# Side-chain changes at the interface of a nanobody and a bacterial CYTH domain-containing protein

The starting design was a nanobody (VHH) that sat against the strands and neighbouring loops of its target, a bacterial CYTH domain-containing protein. All structures and binding effects described here were predicted computationally, and none is an experimental observation.

Target sequence: MRIAGERVRRLRWVHTDRYVVAIEVEAVIPAEDPSEPCFEPEAVQLLREVEEHARLGDLNWLKRHGKVYEAVEAS

Starting nanobody sequence: EVQLVESGGGLVQPGGSLTLSCAASGSFSSNDAMAWYRQAPGKKRELVAGILYPHLRFYMDSVKGRFTISRDNAKNSVYLQMNSLRAEDTAVYYCAADPVVSDFQFGDYWGQGTLVTVSS

This is the structural model for those sequences.
Amino acid sequence: MRIAGERVRRLRWVHTDRYVVAIEVEAVIPAEDPSEPCFEPEAVQLLREVEEHARLGDLNWLKRHGKVYEAVEAS
Amino acid sequence: EVQLVESGGGLVQPGGSLTLSCAASGSFSSNDAMAWYRQAPGKKRELVAGILYPHLRFYMDSVKGRFTISRDNAKNSVYLQMNSLRAEDTAVYYCAADPVVSDFQFGDYWGQGTLVTVSS
Repeated sequence: MRIAGERVRRLRWVHTDRYVVAIEVEAVIPAEDPSEPCFEPEAVQLLREVEEHARLGDLNWLKRHGKVYEAVEAS
Repeated sequence: EVQLVESGGGLVQPGGSLTLSCAASGSFSSNDAMAWYRQAPGKKRELVAGILYPHLRFYMDSVKGRFTISRDNAKNSVYLQMNSLRAEDTAVYYCAADPVVSDFQFGDYWGQGTLVTVSS
């Protein structure tokens, strides 16, 4: 089911201990409440899939879907 | 609701240094993700560096070794130390926060931006 509103591209982060993946996903600025941007289920499923591939270390897949950064520990 | 206030931008010569500050207020947790973005005229906004719970940091390749992101949880602030500045670092720098809301809803909080100009 589609939420009525403006479709926009937003950059989201998915991370593990080793990687941060920045990926553009479609978000919706709802016509009923423009102050509350949200995701439809397809975007949520994509973000979950990115997290799974990041946990597995599947860099080739990750690079096809977003920009991959190596995480470092702050110290 | 989260409010972000950037400061520290200015005009600096190549090779110089600046420290950007971002103070967060409102319903912001010290565990929320914070990042610095920048946008030069006519270019796409790019993610420069971020800091994640508990202590993970990351940087775009072109700033590694020159920029350092840090957080002061007591002051609810994030900093970007920029050293060895180059002309290509000229941009408006934005602080952003991504507080946890839900799987389907997110916070889209940005500061007003602070201009960094690197010019001789």

Residues are numbered sequentially along each chain, not by an antibody scheme. Binder residues Ala33, Ala35, Leu47, Leu52 and Phe58 surrounded target Trp13, while the CDR2 backbone paired with target Val72 and Ala74. In CDR3, Phe106 lay against the target loop from Pro37 to Phe39, and nearby aspartates formed salt bridges with target arginines. Each variant was made from, and compared with, the best design so far, called the baseline.

## The aromatic contacts and their neighbours

The first variant combined Arg57Thr with Phe106Tyr. Binder Arg57 had a backbone hydrogen bond to target Val72 and touched Ala74, while Phe106 rested against target Arg10, Arg12, Ala27, Pro37, Cys38 and Phe39. Predicted binding was essentially unchanged, and neither change was kept. Thr57 preserved the arginine's contacts. Tyr106 gained a hydrogen bond to target Arg10 but lost Arg12 and Cys38, and binder Phe104 and Gln105 lost hydrogen bonds, so gains and losses may have cancelled.

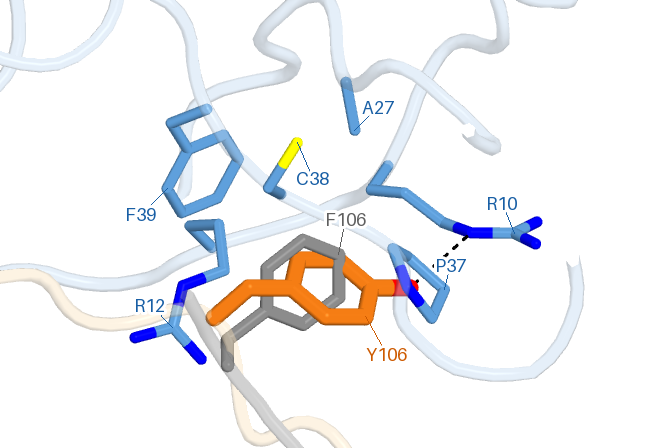
Phe106Tyr, with the old side chain in gray, the new in orange, and target Arg10, Arg12, Ala27, Pro37, Cys38 and Phe39 in blue. Throughout, dashed lines are the polar contacts of just the one model drawn; the discussion ignores those that don't recur across predictions.

Phe106Gln replaced the same ring with a polar amide. The variant ranked worse and could not be placed reliably on the target. Glutamine probably lacked the broad nonpolar face that phenylalanine and tyrosine offered to target Ala27, Pro37 and Phe39.

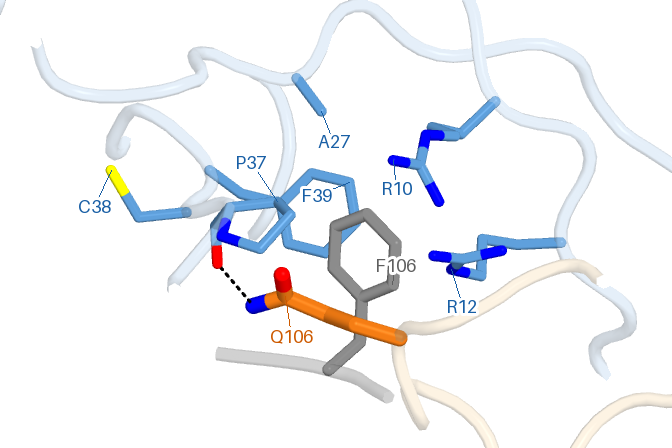
Phe106Gln with target Arg10, Arg12, Ala27, Pro37, Cys38 and Phe39.

Ala33Phe and His55Tyr were made together. The alanine had touched target Trp13, and the histidine backbone had bonded to target Ala74. The pair came out behind in the prediction, with no dependable pose. Crowding at Trp13 was a plausible cause, although neither change was examined alone.

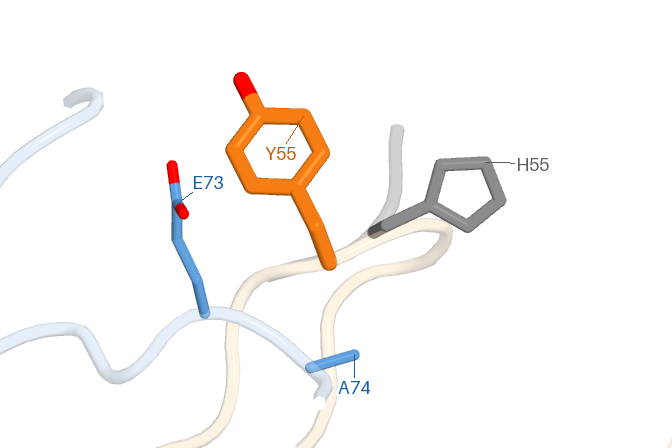
His55Tyr beside target Glu73 and Ala74.

Asp103Arg reversed the charge of a binder residue that had a salt bridge to target Arg48. Predicted affinity held about level, and the baseline stayed. The new arginine lay near the like charge of Arg48 at no evident cost, suggesting that the bridge had contributed little.

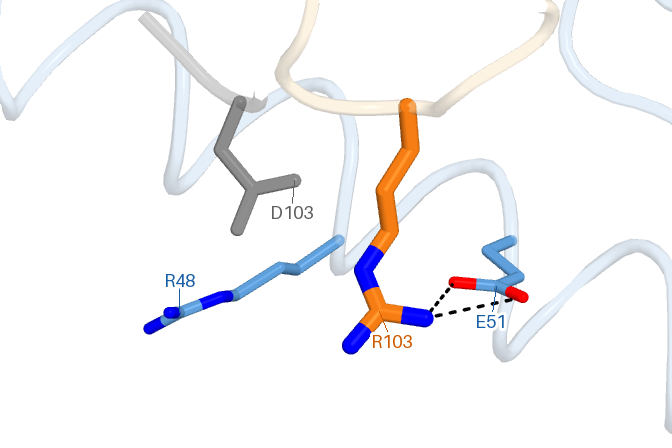
Asp103Arg with target Arg48 and Glu51, the old binder laid onto the new pose.

Ala33Lys and Phe58Asn altered two neighbours of target Trp13, of which Phe58 also contacted target Val20 and Tyr69. Predicted binding was reduced, and no convincing complex emerged. Burying a charge, removing an aromatic ring, or both could have disrupted this nonpolar cluster.

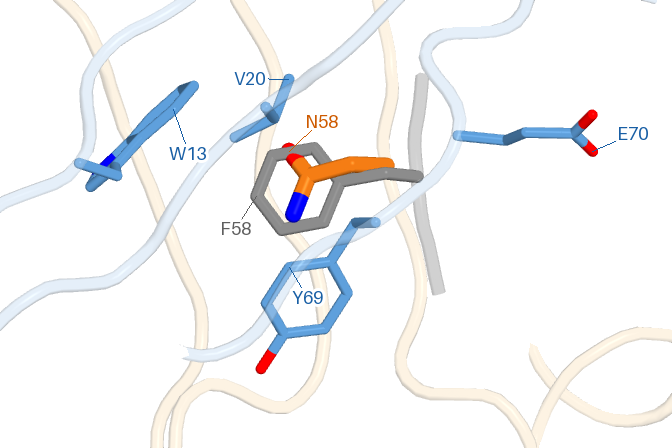
Phe58Asn with target Trp13, Val20, Tyr69 and Glu70.

Asp103Glu lengthened the acidic side chain paired with target Arg48. It ranked alongside the baseline and was not adopted. Glutamate kept the salt bridge and reached target Val44, but this position again appeared to carry little weight.

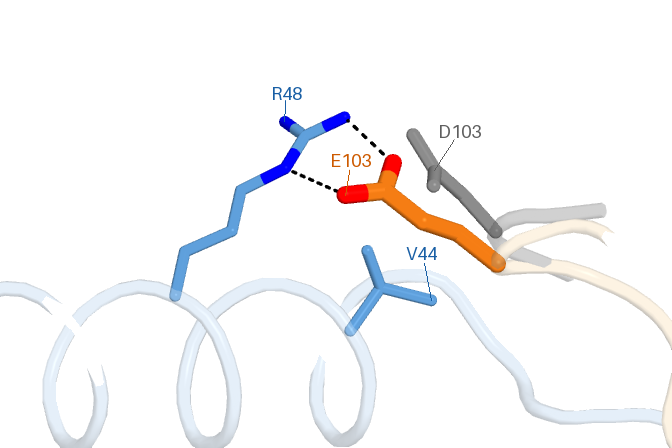
Asp103Glu near target Val44 and Arg48.

Phe58Met put a flexible nonpolar chain where the ring had met target Trp13, Val20 and Tyr69. Predicted affinity fell. The pose was too uncertain for contacts to be read, but the result suggested that hydrophobicity alone could not replace the ring's flat, rigid shape.

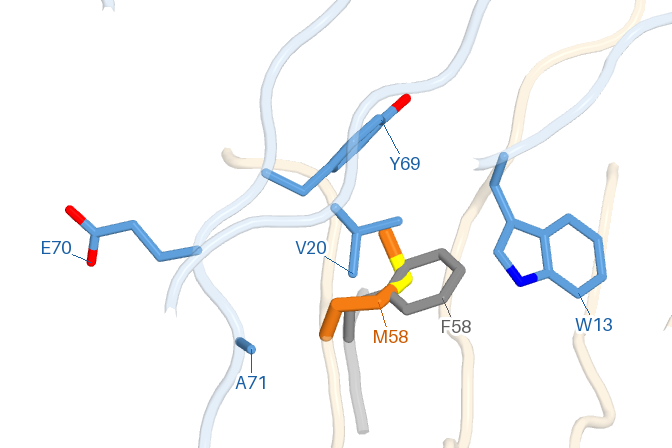
Phe58Met with target Trp13, Val20, Tyr69, Glu70 and Ala71.

## CDR2 and the surface around target Trp13

Leu56Lys introduced a positive charge where the leucine had leaned on target Glu73. The variant ranked better and became the baseline. Lys56 formed a salt bridge with target Asp17, hydrogen-bonded to its backbone, and lay along Ala71, Val72 and Glu73. Binder Asp98 also gained contact with target Trp13. Lysine probably suited this acidic edge because its long stem could pack while its amine reached Asp17.

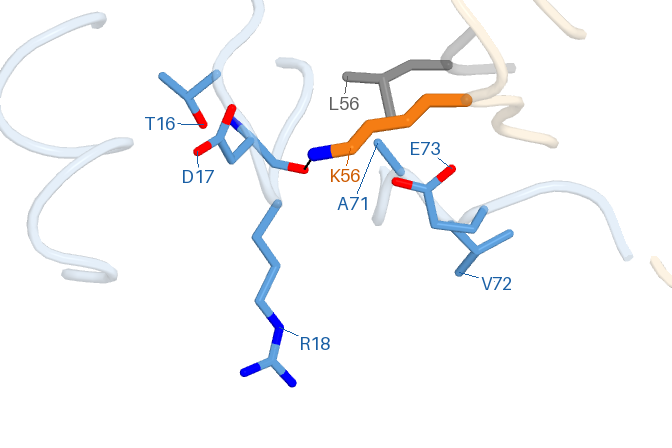
Leu56Lys among target Thr16, Asp17, Arg18, Ala71, Val72 and Glu73.

Leu52Asp placed a negative charge at a binder position that had been in contact with target Trp13 and His15. The variant ranked far worse, and its placement was unresolved. The likely cost was lost nonpolar packing, together with stripping water from a carboxylate beside the tryptophan.

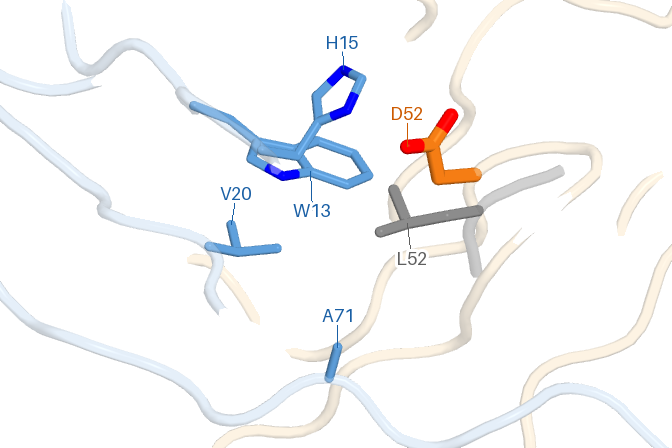
Leu52Asp with target Trp13, His15, Val20 and Ala71.

Arg57Val shortened the residue that paired with the backbone of target Val72 and touched Ala74. Predicted binding improved, and Val57 joined Lys56 in the baseline. The contacts did not explain the gain: they were the same locally, while binder Asp103 lost its salt bridge and Phe104 its backbone bond to target Phe39. A β-branched side chain may have favored the extended backbone needed for pairing.

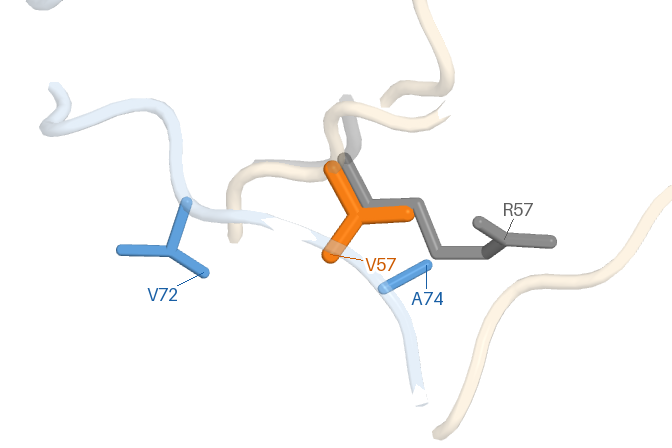
Arg57Val beside target Val72 and Ala74.

Ala33Ser added a hydroxyl to the small side chain against target Trp13. The prediction was about even, so alanine remained. Serine kept the contact, and the bonds that binder Asp103 and Phe104 had lost returned without evident benefit. Small size seemed sufficient at position 33.

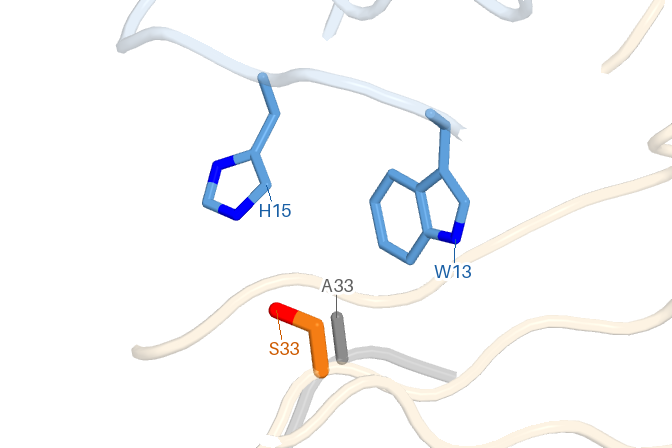
Ala33Ser with target Trp13 and His15.

Val57Thr exchanged a methyl for a hydroxyl in the residue facing target Val72 and Ala74. Predicted binding stayed much the same, and valine was retained. Threonine held the backbone bond but left Ala74, and binder Asp108 lost its salt bridge to target Arg10. Threonine is also β-branched, which fitted the conformational explanation; in the first variant, Phe106Tyr may have masked its effect.

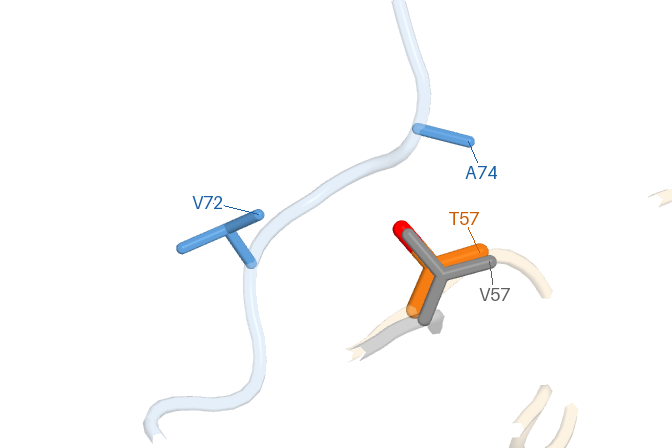
Val57Thr beside target Val72 and Ala74.

Phe58Met was repeated on the baseline carrying Lys56 and Val57, where the ring still touched target Trp13, Val20 and Tyr69. It came out behind in the prediction. This time contacts could be assigned: methionine reached Val20 and Tyr69 but not Trp13, pointing to the lost tryptophan contact as a likely cause.

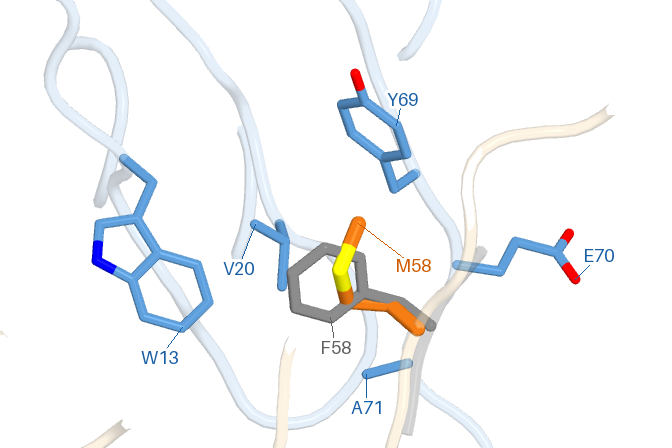
Phe58Met among target Trp13, Val20, Tyr69, Glu70 and Ala71.

## CDR3 and the surface around target Arg12

Gly107Pro constrained a binder position that had only grazed target Arg12. Predicted affinity hardly moved, and glycine was kept. Proline made no persistent target contact. Elsewhere, a new hydrogen bond from binder Tyr37 to target Trp13 may have balanced the loss of the bridge from binder Asp108 to target Arg10.

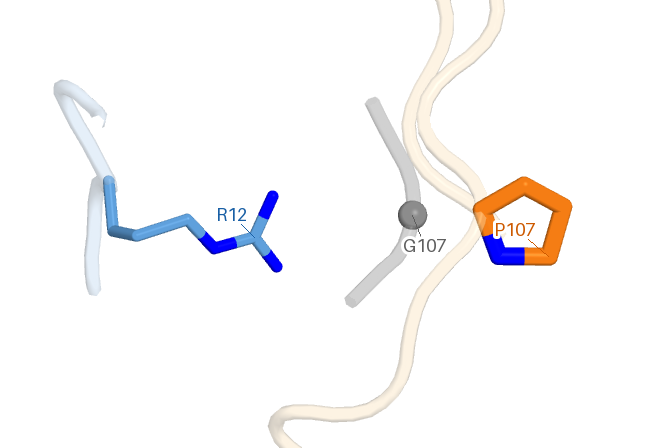
Gly107Pro near target Arg12.

Asp98Asn neutralized a residue that, in this baseline, touched and hydrogen-bonded to target Trp13. The variant ranked about the same and was set aside. Asparagine kept the packing without the bond, and binder Asp108 switched its salt bridge from target Arg10 to Arg12. The charge at position 98 appeared dispensable.

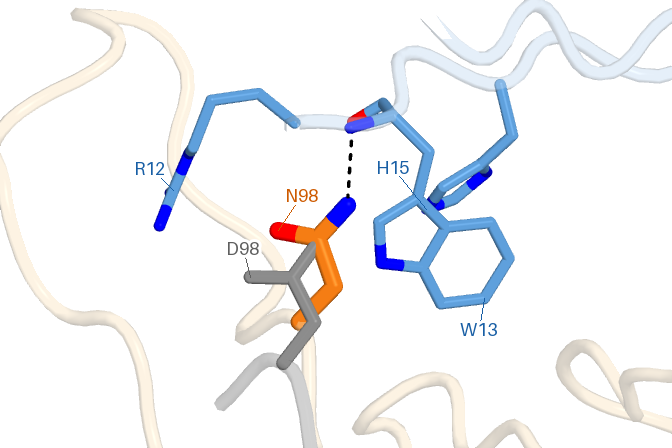
Asp98Asn with target Arg12, Trp13 and His15.

Val100Glu was combined with Gly107Tyr. The valine had no lasting target contact, and the glycine had just brushed target Arg12. Predicted affinity rose, and both changes entered the baseline. Tyr107 lay against Arg12 and made a backbone hydrogen bond with it, whereas Glu100 found no steady partner. Target His15 also gained packing from binder Ala33 and a hydrogen bond from Asp98. An aromatic ring against arginine is often favorable, but the contributions of the two changes could not be separated.

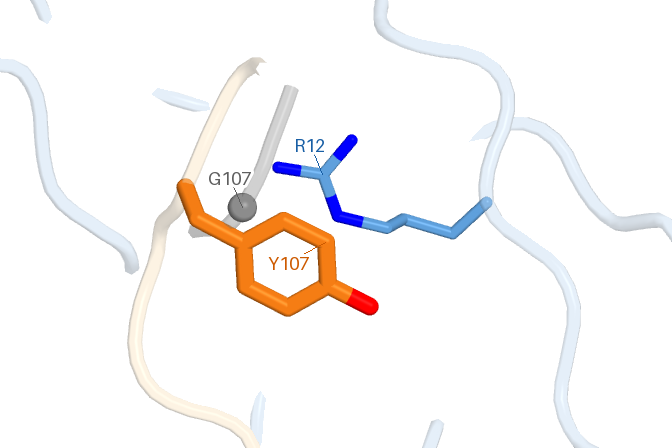
Gly107Tyr near target Arg12.

Phe58Lys and Phe106Arg replaced two rings with positive side chains. The former ring had contacted target Trp13, Val20 and Tyr69, and the latter Ala27, Pro37, Cys38 and Phe39. Predicted binding was sharply reduced, and no credible pose was obtained. Charges probably fitted these nonpolar patches poorly, though each change's share of the loss was unknown.

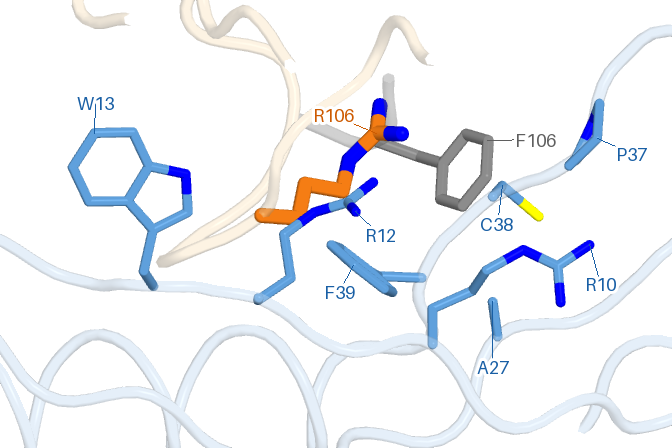
Phe106Arg with target Arg10, Arg12, Trp13, Ala27, Pro37, Cys38 and Phe39, the variant laid onto the earlier design's pose.

Asp103Arg was made again, now with the aspartate only marginally in contact with target Val44 and Arg48. It came out level in the prediction and was not retained. Arginine formed a salt bridge with target Glu51, but pairings here seemed to add little, perhaps because water competed for the charges.

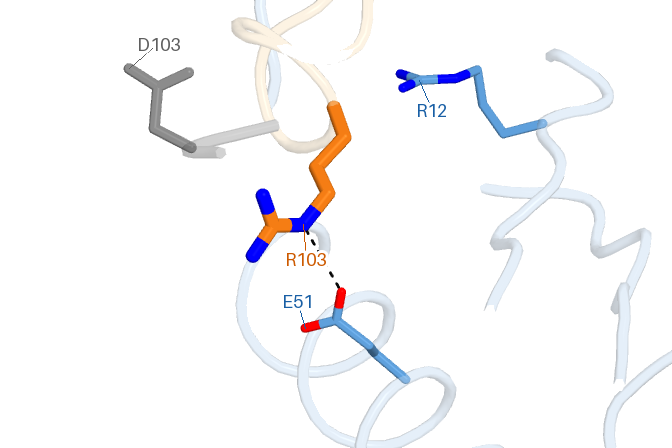
Asp103Arg with target Arg12 and Glu51, the old binder laid onto the new pose.

## The interface as a whole

The best design carried Leu56Lys, Arg57Val, Val100Glu and Gly107Tyr. It ranked far better than the starting design, and its interface was predicted with moderate confidence.

Final nanobody sequence: EVQLVESGGGLVQPGGSLTLSCAASGSFSSNDAMAWYRQAPGKKRELVAGILYPHKVFYMDSVKGRFTISRDNAKNSVYLQMNSLRAEDTAVYYCAADPEVSDFQFYDYWGQGTLVTVSS

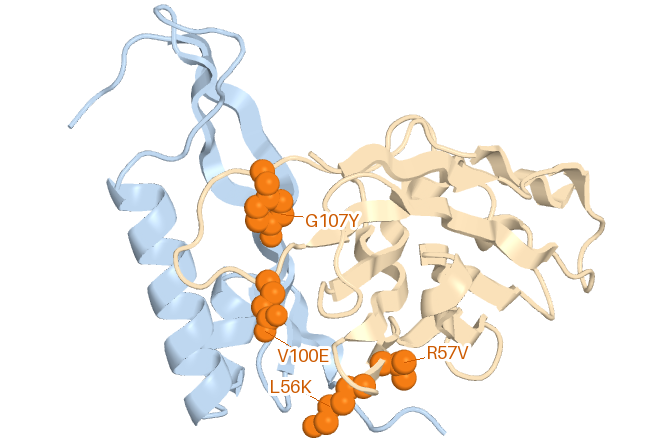
The final complex, with the target in pale blue, the binder in pale orange and the side chains that differ from the start as orange spheres.

The predictions favored a binder that covered two nonpolar patches. At target Trp13 and its neighbours, this meant an aromatic ring at binder position 58, leucine at 52 and a small residue at 33. At target Ala27 and Pro37 to Phe39, it meant an aromatic ring at binder position 106. Around these patches, the predictions preferred lysine at 56 reaching target Asp17, a β-branched residue at 57 paired with the backbone of target Val72, and tyrosine at 107 against target Arg12, the last examined only together with Glu100.

Charge mattered little at binder positions 98 and 103. The changes to avoid, by these predictions, were charged or amide side chains at 52, 58 and 106, loss of the ring at 58 even to methionine, and possibly bulky residues at 33.